How does a binder grip a surface that is both strongly acidic and partly nonpolar? At this site on a minor tail protein, aspartates and glutamates lie beside threonine-rich strands, a loop histidine and a helical tryptophan. Covering polar groups strips away their water, a cost that new interactions must repay. Our binder is a nanobody, numbered sequentially along its chain rather than by an antibody scheme. Every structure and every effect on binding here is computed, not measured in a laboratory.

Target: MTTVTATVHDISGRPDDSHWTFSSDLREQDGVIITPRVVRVKPFNGELALTLPPGPVRVTHRQDRWLIDVPEEDSDLWDLIEAATD

Starting nanobody: EVQLVESGGGLVQPGGSLRLSCAASGFTFSFYRMSWVRQAPGKGLEWIGRISTYGRTKYNPSLKSLVTISRDNSKNTLYLQMNSLRAEDTATYYCARILNFYHENYDIWGQGTTVTVSS

Folding the sequences together gives this model.
């Protein structure tokens, strides 16, 4: 499980605590079955932190959607999103 | 109160090195991406680089060989190491907090620290 963090603010600079959705499909990793999951989480005062299994994760926030690759090392969510959109 | 305070500026000879510090307070520093930006006298702002919350960096390609950004989240401090300084590196250097809207909008700026490179 990898800790993933971000800060989320609207264009006016105010914290945006609207929901984020993280979903992963059934897969096997290192002899462990990763069951399908949907995790909905709200930032707190614009600060978001959660744990995710390594591997592909679908991310939805408002109208934005990304397929990120979660590494083993703890990570900045925006780095993972940036890598997915390159 | 959210605050960023730069320090470490001063007069340095061409070819010299300097390390700037940016002390952060009033917010959870470890959650925020940070940038260094500079402004030479009479010029616009020039982006130096940014550092993510776990230390991954990205630099202005024209400055990449001259600068290193680092952070110590346990000390709420951001650093800029500059090497092989030239007269054109004379500027006020600012640290800034990124809002993580991935457009690099900066909401909090330090007051700046001035670096003068002169023989």
């Amino acid at each position: 499980m990898t800790t993933v963090t971000a800060t989320v603010h609207d264009i006016s600079g105010r914290p945006d605590d609207s929901h984020w959705t993280f979903s992963s499909d059934l897969r096997e990793q290192d002899g462990v079955i990763i069951t399908p999951r949907v995790v909905r989480v709200k930032p707190f005062n614009g600060e978001l932190a959660l744990t995710l299994p390594p591997g592909p994760v679908r991310v939805t926030h408002r109208q934005d959607r990304w397929l990120i690759d979660v590494p083993e090392e703890d990570s900045d969510l925006w780095d993972l999103i940036e890598a997915a959109t390159d | 109160e959210v605050q960023l305070v730069e320090s470490g500026g001063g007069l340095v000879q061409p070819g010299g090195s300097l390390r700037l510090s940016c002390a952060a307070s009033g917010f959870t520093f470890s959650f925020y991406r940070m940038s260094w930006v500079r402004q030479a006298p009479g010029k616009g702002l020039e982006w130096i680089g940014r550092i993510s919350t776990y230390g991954r960096t990205k630099y202005n390609p024209s400055l990449k060989s001259l600068v290193t950004i680092s952070r110590d989240n346990s000390k709420n401090t951001l650093y800029l190491q500059m090497n092989s300084l030239r007269a054109e590196d004379t500027a006020t250097y600012y640290c800034a907090r990124i809002l993580n809207f991935y457009h690099e909008n900066y909401d909090i700026w330090g007051q700046g620290t001035t670096v003068t490179v002169s023989s």

Each trial is compared with the parent sequence, the best design up to that point.

## Trial 1: R33Y+N100F

What does R33Y+N100F do to complex formation with the target?

Prediction: Complex formation is strongly disfavoured. In the parent sequence, Arg33 of CDR1 lies against target Trp78 and forms salt bridges with target Asp76, Asp79 and Glu82, while Asn100 of CDR3 has no stable partner. The variant cannot be placed reliably. Losing a positive charge among three carboxylates is a plausible cause, but the two changes cannot be judged separately.

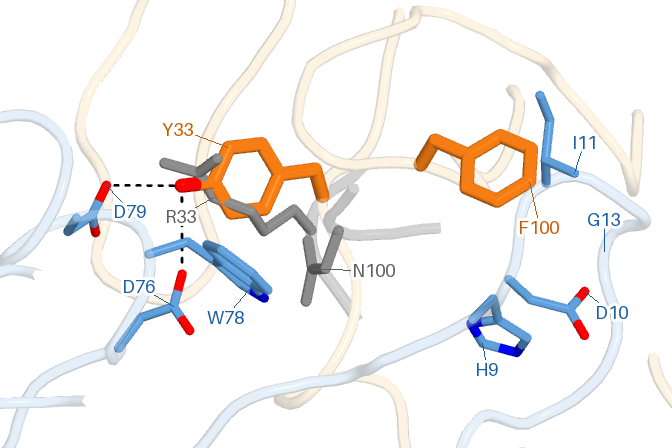
R33Y+N100F near target His9, Asp76, Trp78 and Asp79, with old side chains gray, new ones orange and target residues blue. Here and below, any dashes link polar atoms that lie close in one sampled model; some don't hold up in repeat predictions, and the text doesn't count them.

## Trial 2: S52R

Would you expect S52R to keep, gain or lose binding?

Prediction: It is likely to lose a great deal. Ser52 in CDR2 touches target Asp76 and hydrogen-bonds to target Asp79; with arginine, no dependable binding arrangement emerges. A positive charge looks attractive beside two acids, but there may be room only for a small side chain.

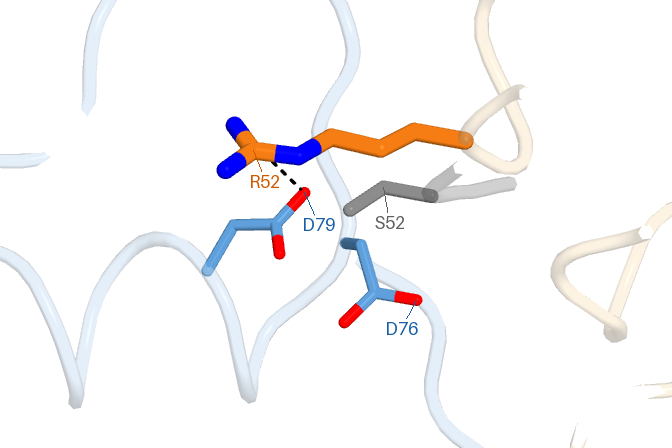
S52R beside target Asp76 and Asp79.

## Trial 3: S52I+F101L

Does S52I+F101L retain less affinity than the parent sequence?

Prediction: Yes, far less, and its position on the target is uncertain. Isoleucine adds bulk and removes the hydroxyl that Ser52 offers target Asp79, which fits a need for a small polar residue. Phe101 in CDR3 has no consistent contact at this stage, though its replacement may also contribute.

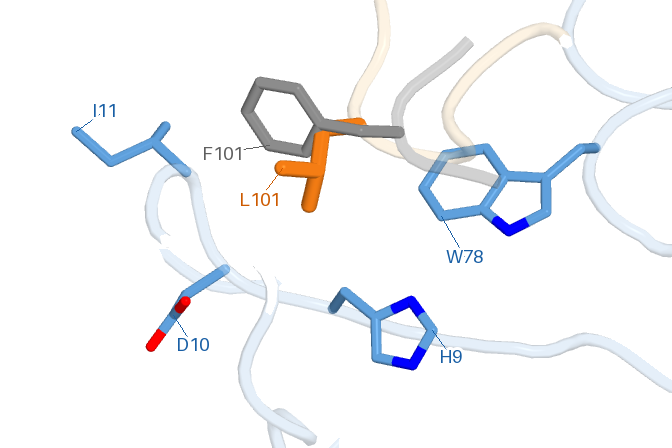
F101L with target His9, Asp10, Ile11 and Trp78.

## Trial 4: F31I

Can you predict the effect of F31I on complex formation?

Prediction: Complex formation is disfavoured. Phe31 in CDR1 spreads over the target's strands at Thr5, Thr7, Glu47 and Ala49, whereas the isoleucine variant has no well-defined placement. Both residues are hydrophobic, so the broad, flat shape of the ring is probably what suits this patch.

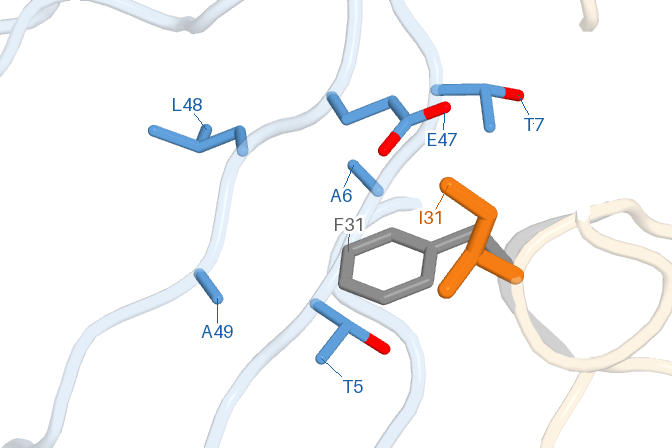
F31I by target Thr5, Thr7, Glu47 and Ala49.

## Trial 5: Y102F

Is Y102F expected to keep, gain or lose binding?

Prediction: It is likely to keep about the same binding. Tyr102 in CDR3 rests on target Trp78, and phenylalanine preserves that contact while also reaching target Ile81. The hydroxyl seems dispensable, yet the extra contact brings no clear benefit. The change is not kept.

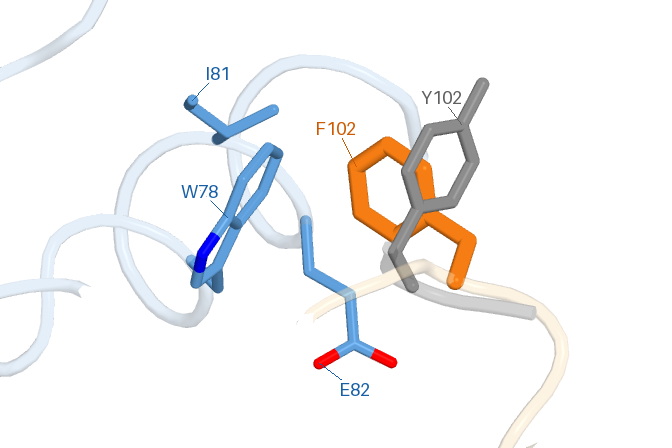
Y102F with target Trp78, Ile81 and Glu82.

## Trial 6: N100D+Y102G

Does N100D+Y102G hold less affinity than the parent sequence?

Prediction: No, it holds more, and both changes are carried forward. Where Asn100 has no lasting contact, Asp100 hydrogen-bonds to target Thr7 and His9 and to the backbone of target Val8 and His9, and it nestles against target Trp78. Gly102 gives up the ring contact with that tryptophan and only grazes target Glu82.

Elsewhere, binder Arg50 gains a salt bridge to target Asp79, while binder Ser52 and Thr53 each lose a contact with target Asp76. Even an acidic target can apparently welcome a carboxylate where hydrogen-bond donors cluster. Glycine may help the loop settle, so the credit belongs to the pair.

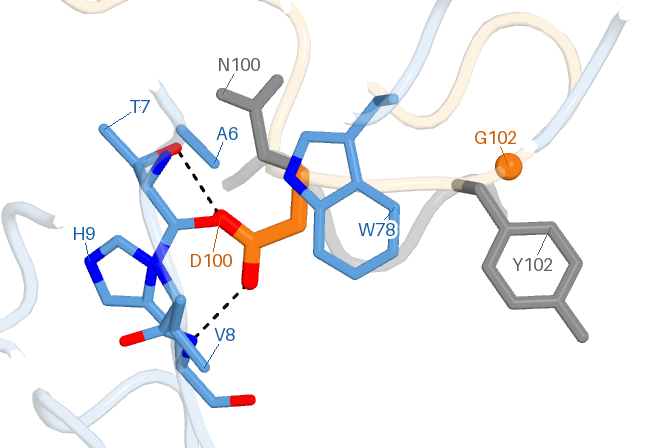
N100D+Y102G with target Thr7, Val8, His9 and Trp78.

## Trial 7: D100S

How does complex formation respond to D100S?

Prediction: It is disfavoured. Ser100 hydrogen-bonds to the backbone of target Thr7 and His9 but lacks aspartate's close fit against target Val8, His9 and Trp78. Binder Ser52 and Thr53 recover their contacts with target Asp76, evidently without making up the difference. One hydroxyl seems a poor substitute for two carboxylate oxygens.

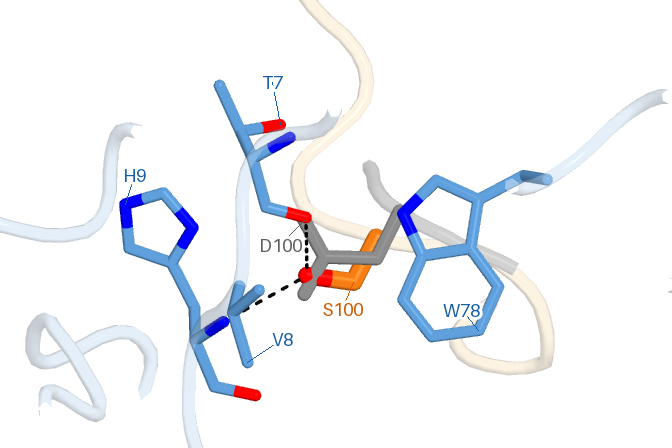
D100S beside target Thr7, Val8, His9 and Trp78.

## Trial 8: Y54F

Should Y54F keep, gain or lose binding?

Prediction: It is likely to gain binding, and Phe54 joins the parent sequence. Either ring at this CDR2 position lies against target Thr5, Asp74 and Ser75, and binder Thr53 actually loses its hydrogen bond to target Asp76. The contacts do not explain the gain. Perhaps a ring without a hydroxyl is easier to withdraw from water.

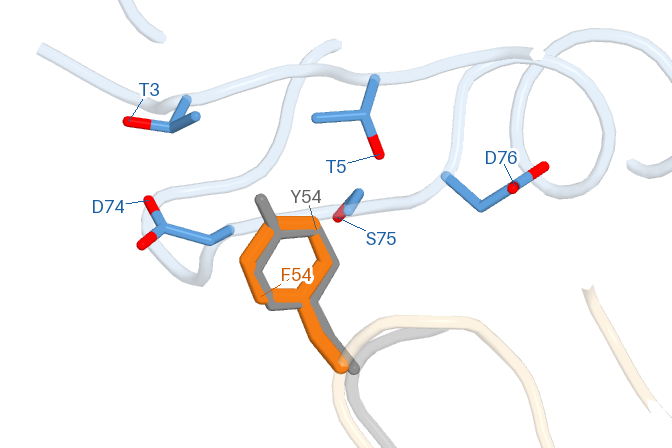
Y54F with target Thr5, Asp74, Ser75 and Asp76.

## Trial 9: F101Y+G102Y

Is F101Y+G102Y left with less affinity than the parent sequence?

Prediction: Yes, it retains less. By now Phe101 covers Trp78, Ile81 and Glu82 on the target's helix, and the backbone of Gly102 hydrogen-bonds to that glutamate. Tyr101 keeps only the tryptophan contact, and Tyr102 finds no regular partner. Binder Asp100 also loses hydrogen bonds to target Thr7 and His9, although CDR2 regains contacts with target Asp76. Together the larger side chains may unseat CDR3.

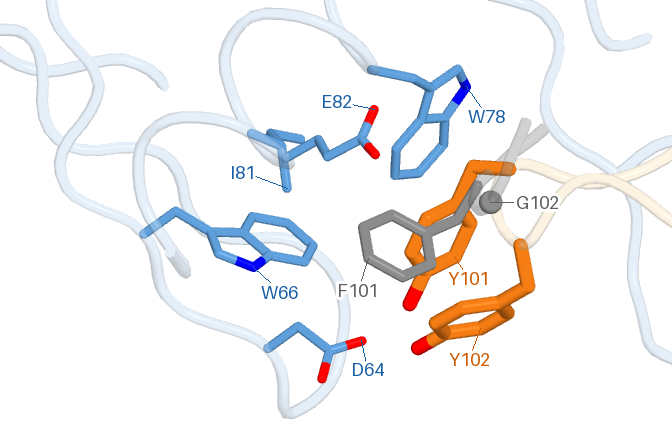
F101Y+G102Y near target Trp78, Ile81 and Glu82.

## Trial 10: Y32W

What outcome do you predict for complex formation with Y32W?

Prediction: Complex formation is strongly disfavoured. Tryptophan touches target Thr7 and His9, just as Tyr32 of CDR1 does, but binder Asp100 loses its hydrogen bond to that threonine. The larger ring may disturb the neighbouring polar network, though so small a difference in contacts hardly explains the size of the loss.

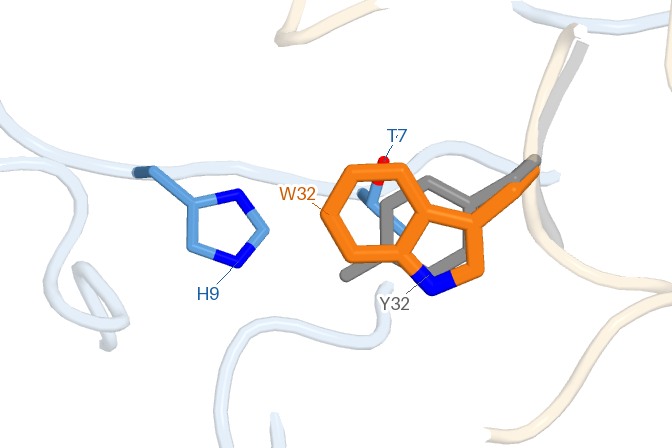
Y32W beside target Thr7 and His9.

## Trial 11: E104D

Do you expect E104D to keep, gain or lose binding?

Prediction: It is likely to keep it, essentially unchanged. Neither glutamate nor aspartate at this CDR3 position engages the target consistently, and shortening the side chain preserves its charge. The parent sequence keeps Glu104.

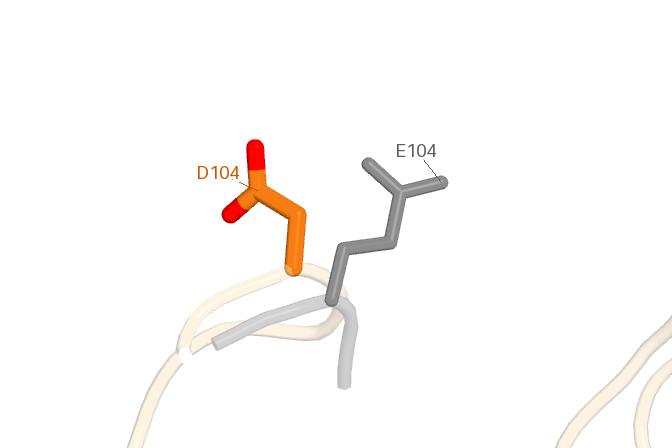
E104D, with no target residue near enough to draw.

## Trial 12: D100S

With Phe54 now in the binder, does D100S retain less affinity than the parent sequence?

Prediction: Yes, far less. Ser100 still hydrogen-bonds to target His9 and touches target Trp78, but aspartate's contacts with target Thr7 and Val8 are gone. So is the backbone bond from binder Gly102 to target Glu82, which suggests that Asp100 also helps position the loop beyond it.

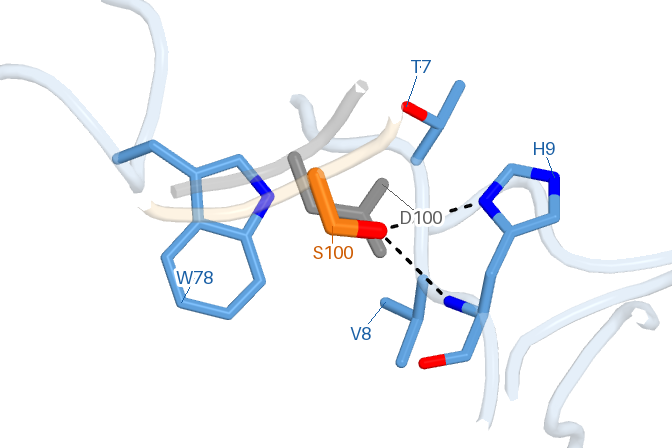
D100S with target Thr7, Val8, His9 and Trp78.

## Trial 13: F31V

What happens to complex formation with F31V?

Prediction: It is strongly disfavoured. Phe31 spans target Thr5, Glu47 and Ala49, whereas valine reaches only target Thr7. Its CDR1 neighbours suffer too: Thr28 lets go of target Glu47, and Tyr32 of target Thr7. Like isoleucine, this smaller branched residue seems unable to replace a ring lying across both strands.

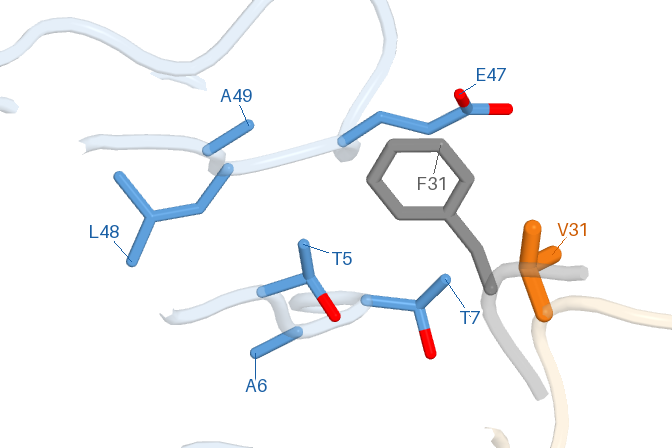
F31V by target Thr5, Thr7, Glu47 and Ala49.

## Trial 14: L99F

Is L99F likely to keep, gain or lose binding?

Prediction: It is likely to lose binding by a wide margin. Leu99 in CDR3 leans on target His9, and the phenylalanine variant yields no trustworthy placement. A rigid ring may fit poorly here, but there are no reliable new contacts to test that idea against.

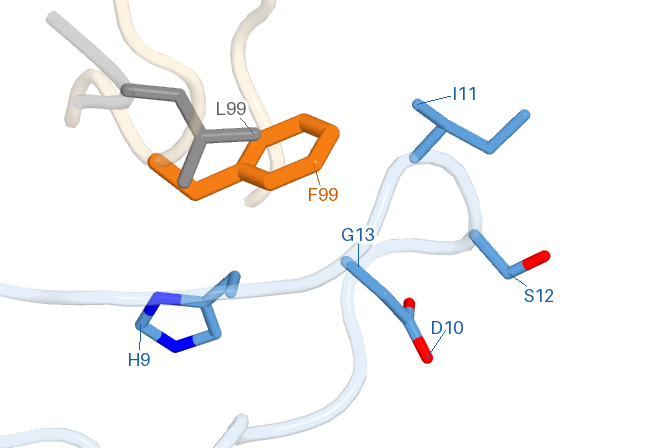
L99F near target His9, Asp10 and Gly13.

## Trial 15: L99K

Does L99K retain less affinity than the parent sequence?

Prediction: Yes, it retains less. Lysine keeps leucine's contact with target His9, so the contacts alone give no reason. It gains no salt bridge, and may pay for bringing an unpaired charge to a place suited to a nonpolar side chain.

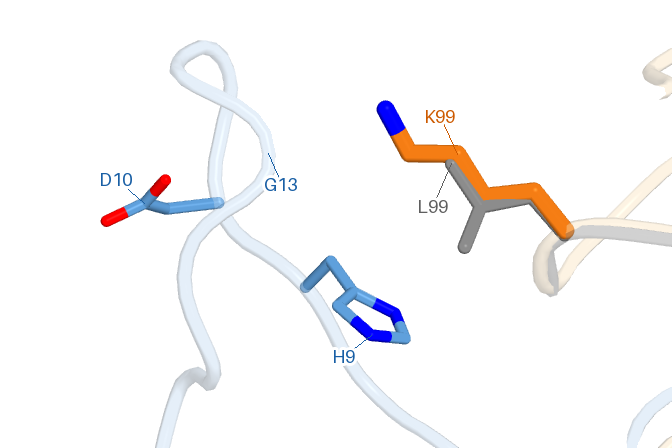
L99K with target His9, Asp10 and Gly13.

## Trial 16: Y106L

How would you expect Y106L to affect complex formation?

Prediction: Complex formation is favoured, and Leu106 enters the parent sequence. Neither residue at this CDR3 position makes a persistent contact with the target, so the interface offers no direct explanation. An effect on the shape of the loop is possible.

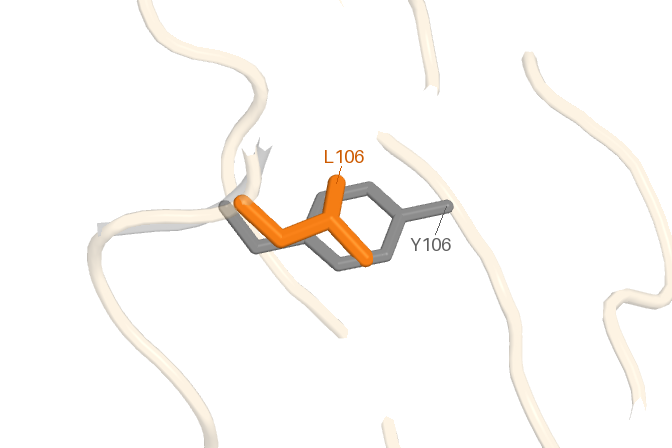
Y106L, with no target residue close enough to show.

## Trial 17: E104D

In a binder carrying Leu106, should E104D keep, gain or lose binding?

Prediction: It is likely to keep about the same binding. Both acidic side chains again lack a stable target partner. Binder Arg56 picks up a hydrogen bond and packing with target Ser75, to no clear advantage, and the change is left behind.

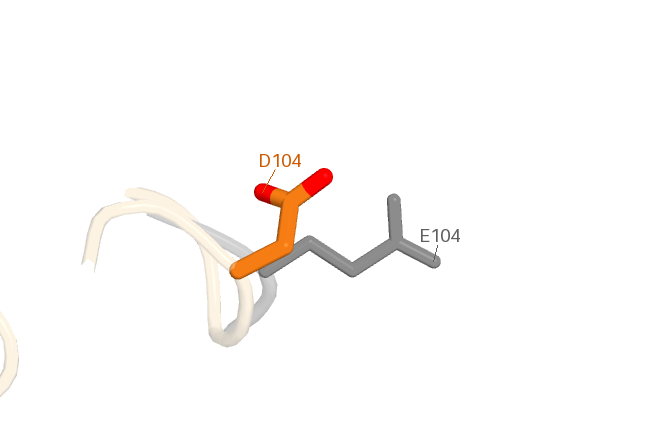
E104D, with no target residue within drawing distance.

## Trial 18: D100E

Does D100E hold less affinity than the parent sequence?

Prediction: Yes, far less. Glutamate touches target Thr7 and Trp78 but loses all of aspartate's hydrogen bonds, and its charge comes close to that of target Asp76. Binder Phe101 also loses its hold on the target's helix, although binder Arg50 gains a salt bridge to target Glu82. One extra methylene apparently carries the carboxylate past its donors and toward a repelling neighbour.

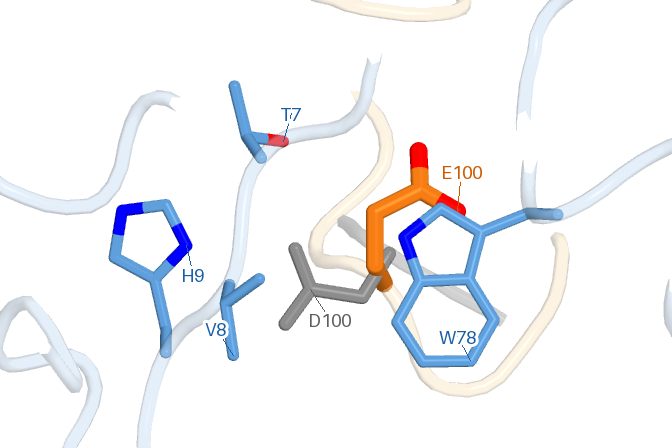
D100E beside target Thr7, Val8, His9 and Trp78.

## What does this target want?

The best design carries Y54F+N100D+Y102G+Y106L. It is predicted to bind far better than the starting nanobody, with a confidently modelled interface.

Final nanobody: EVQLVESGGGLVQPGGSLRLSCAASGFTFSFYRMSWVRQAPGKGLEWIGRISTFGRTKYNPSLKSLVTISRDNSKNTLYLQMNSLRAEDTATYYCARILDFGHENLDIWGQGTTVTVSS

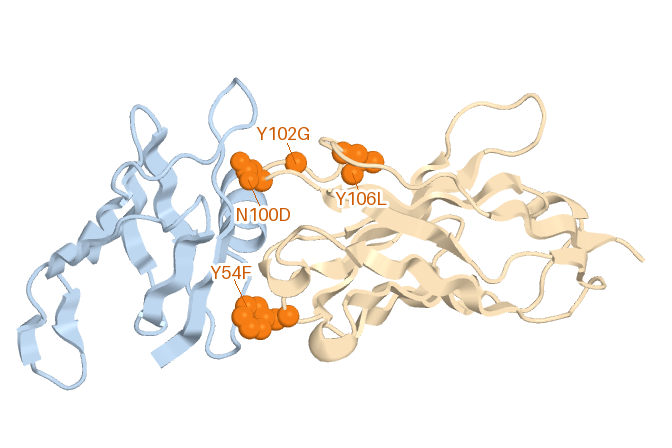
The whole final complex, with the target pale blue, the binder pale orange and side chains that differ from the start as orange spheres.

The predictions favour a short carboxylate at binder position 100, hydrogen-bonded to target Thr7 and His9, with binder Tyr32 and Leu99 around the same histidine. They favour flat nonpolar rings nearby: binder Phe31 across the target's strands, Phe54 against its Asp74 and Ser75, and Phe101 on its helix. The target's Asp76, Asp79 and Glu82 are met by the binder's positive Arg33 and Arg50, small polar Ser52 and Thr53, and the Gly102 backbone, although most of these are not tested singly. Binder Leu106 is preferred without any direct contact.

In the binder, the predictions argue against serine or glutamate at 100, branched aliphatic residues at 31, tryptophan at 32, bulk at 52, and phenylalanine or lysine at 99. Even on this acidic surface, they favour a charge only where the side chain's size and reach bring it to a suitable partner.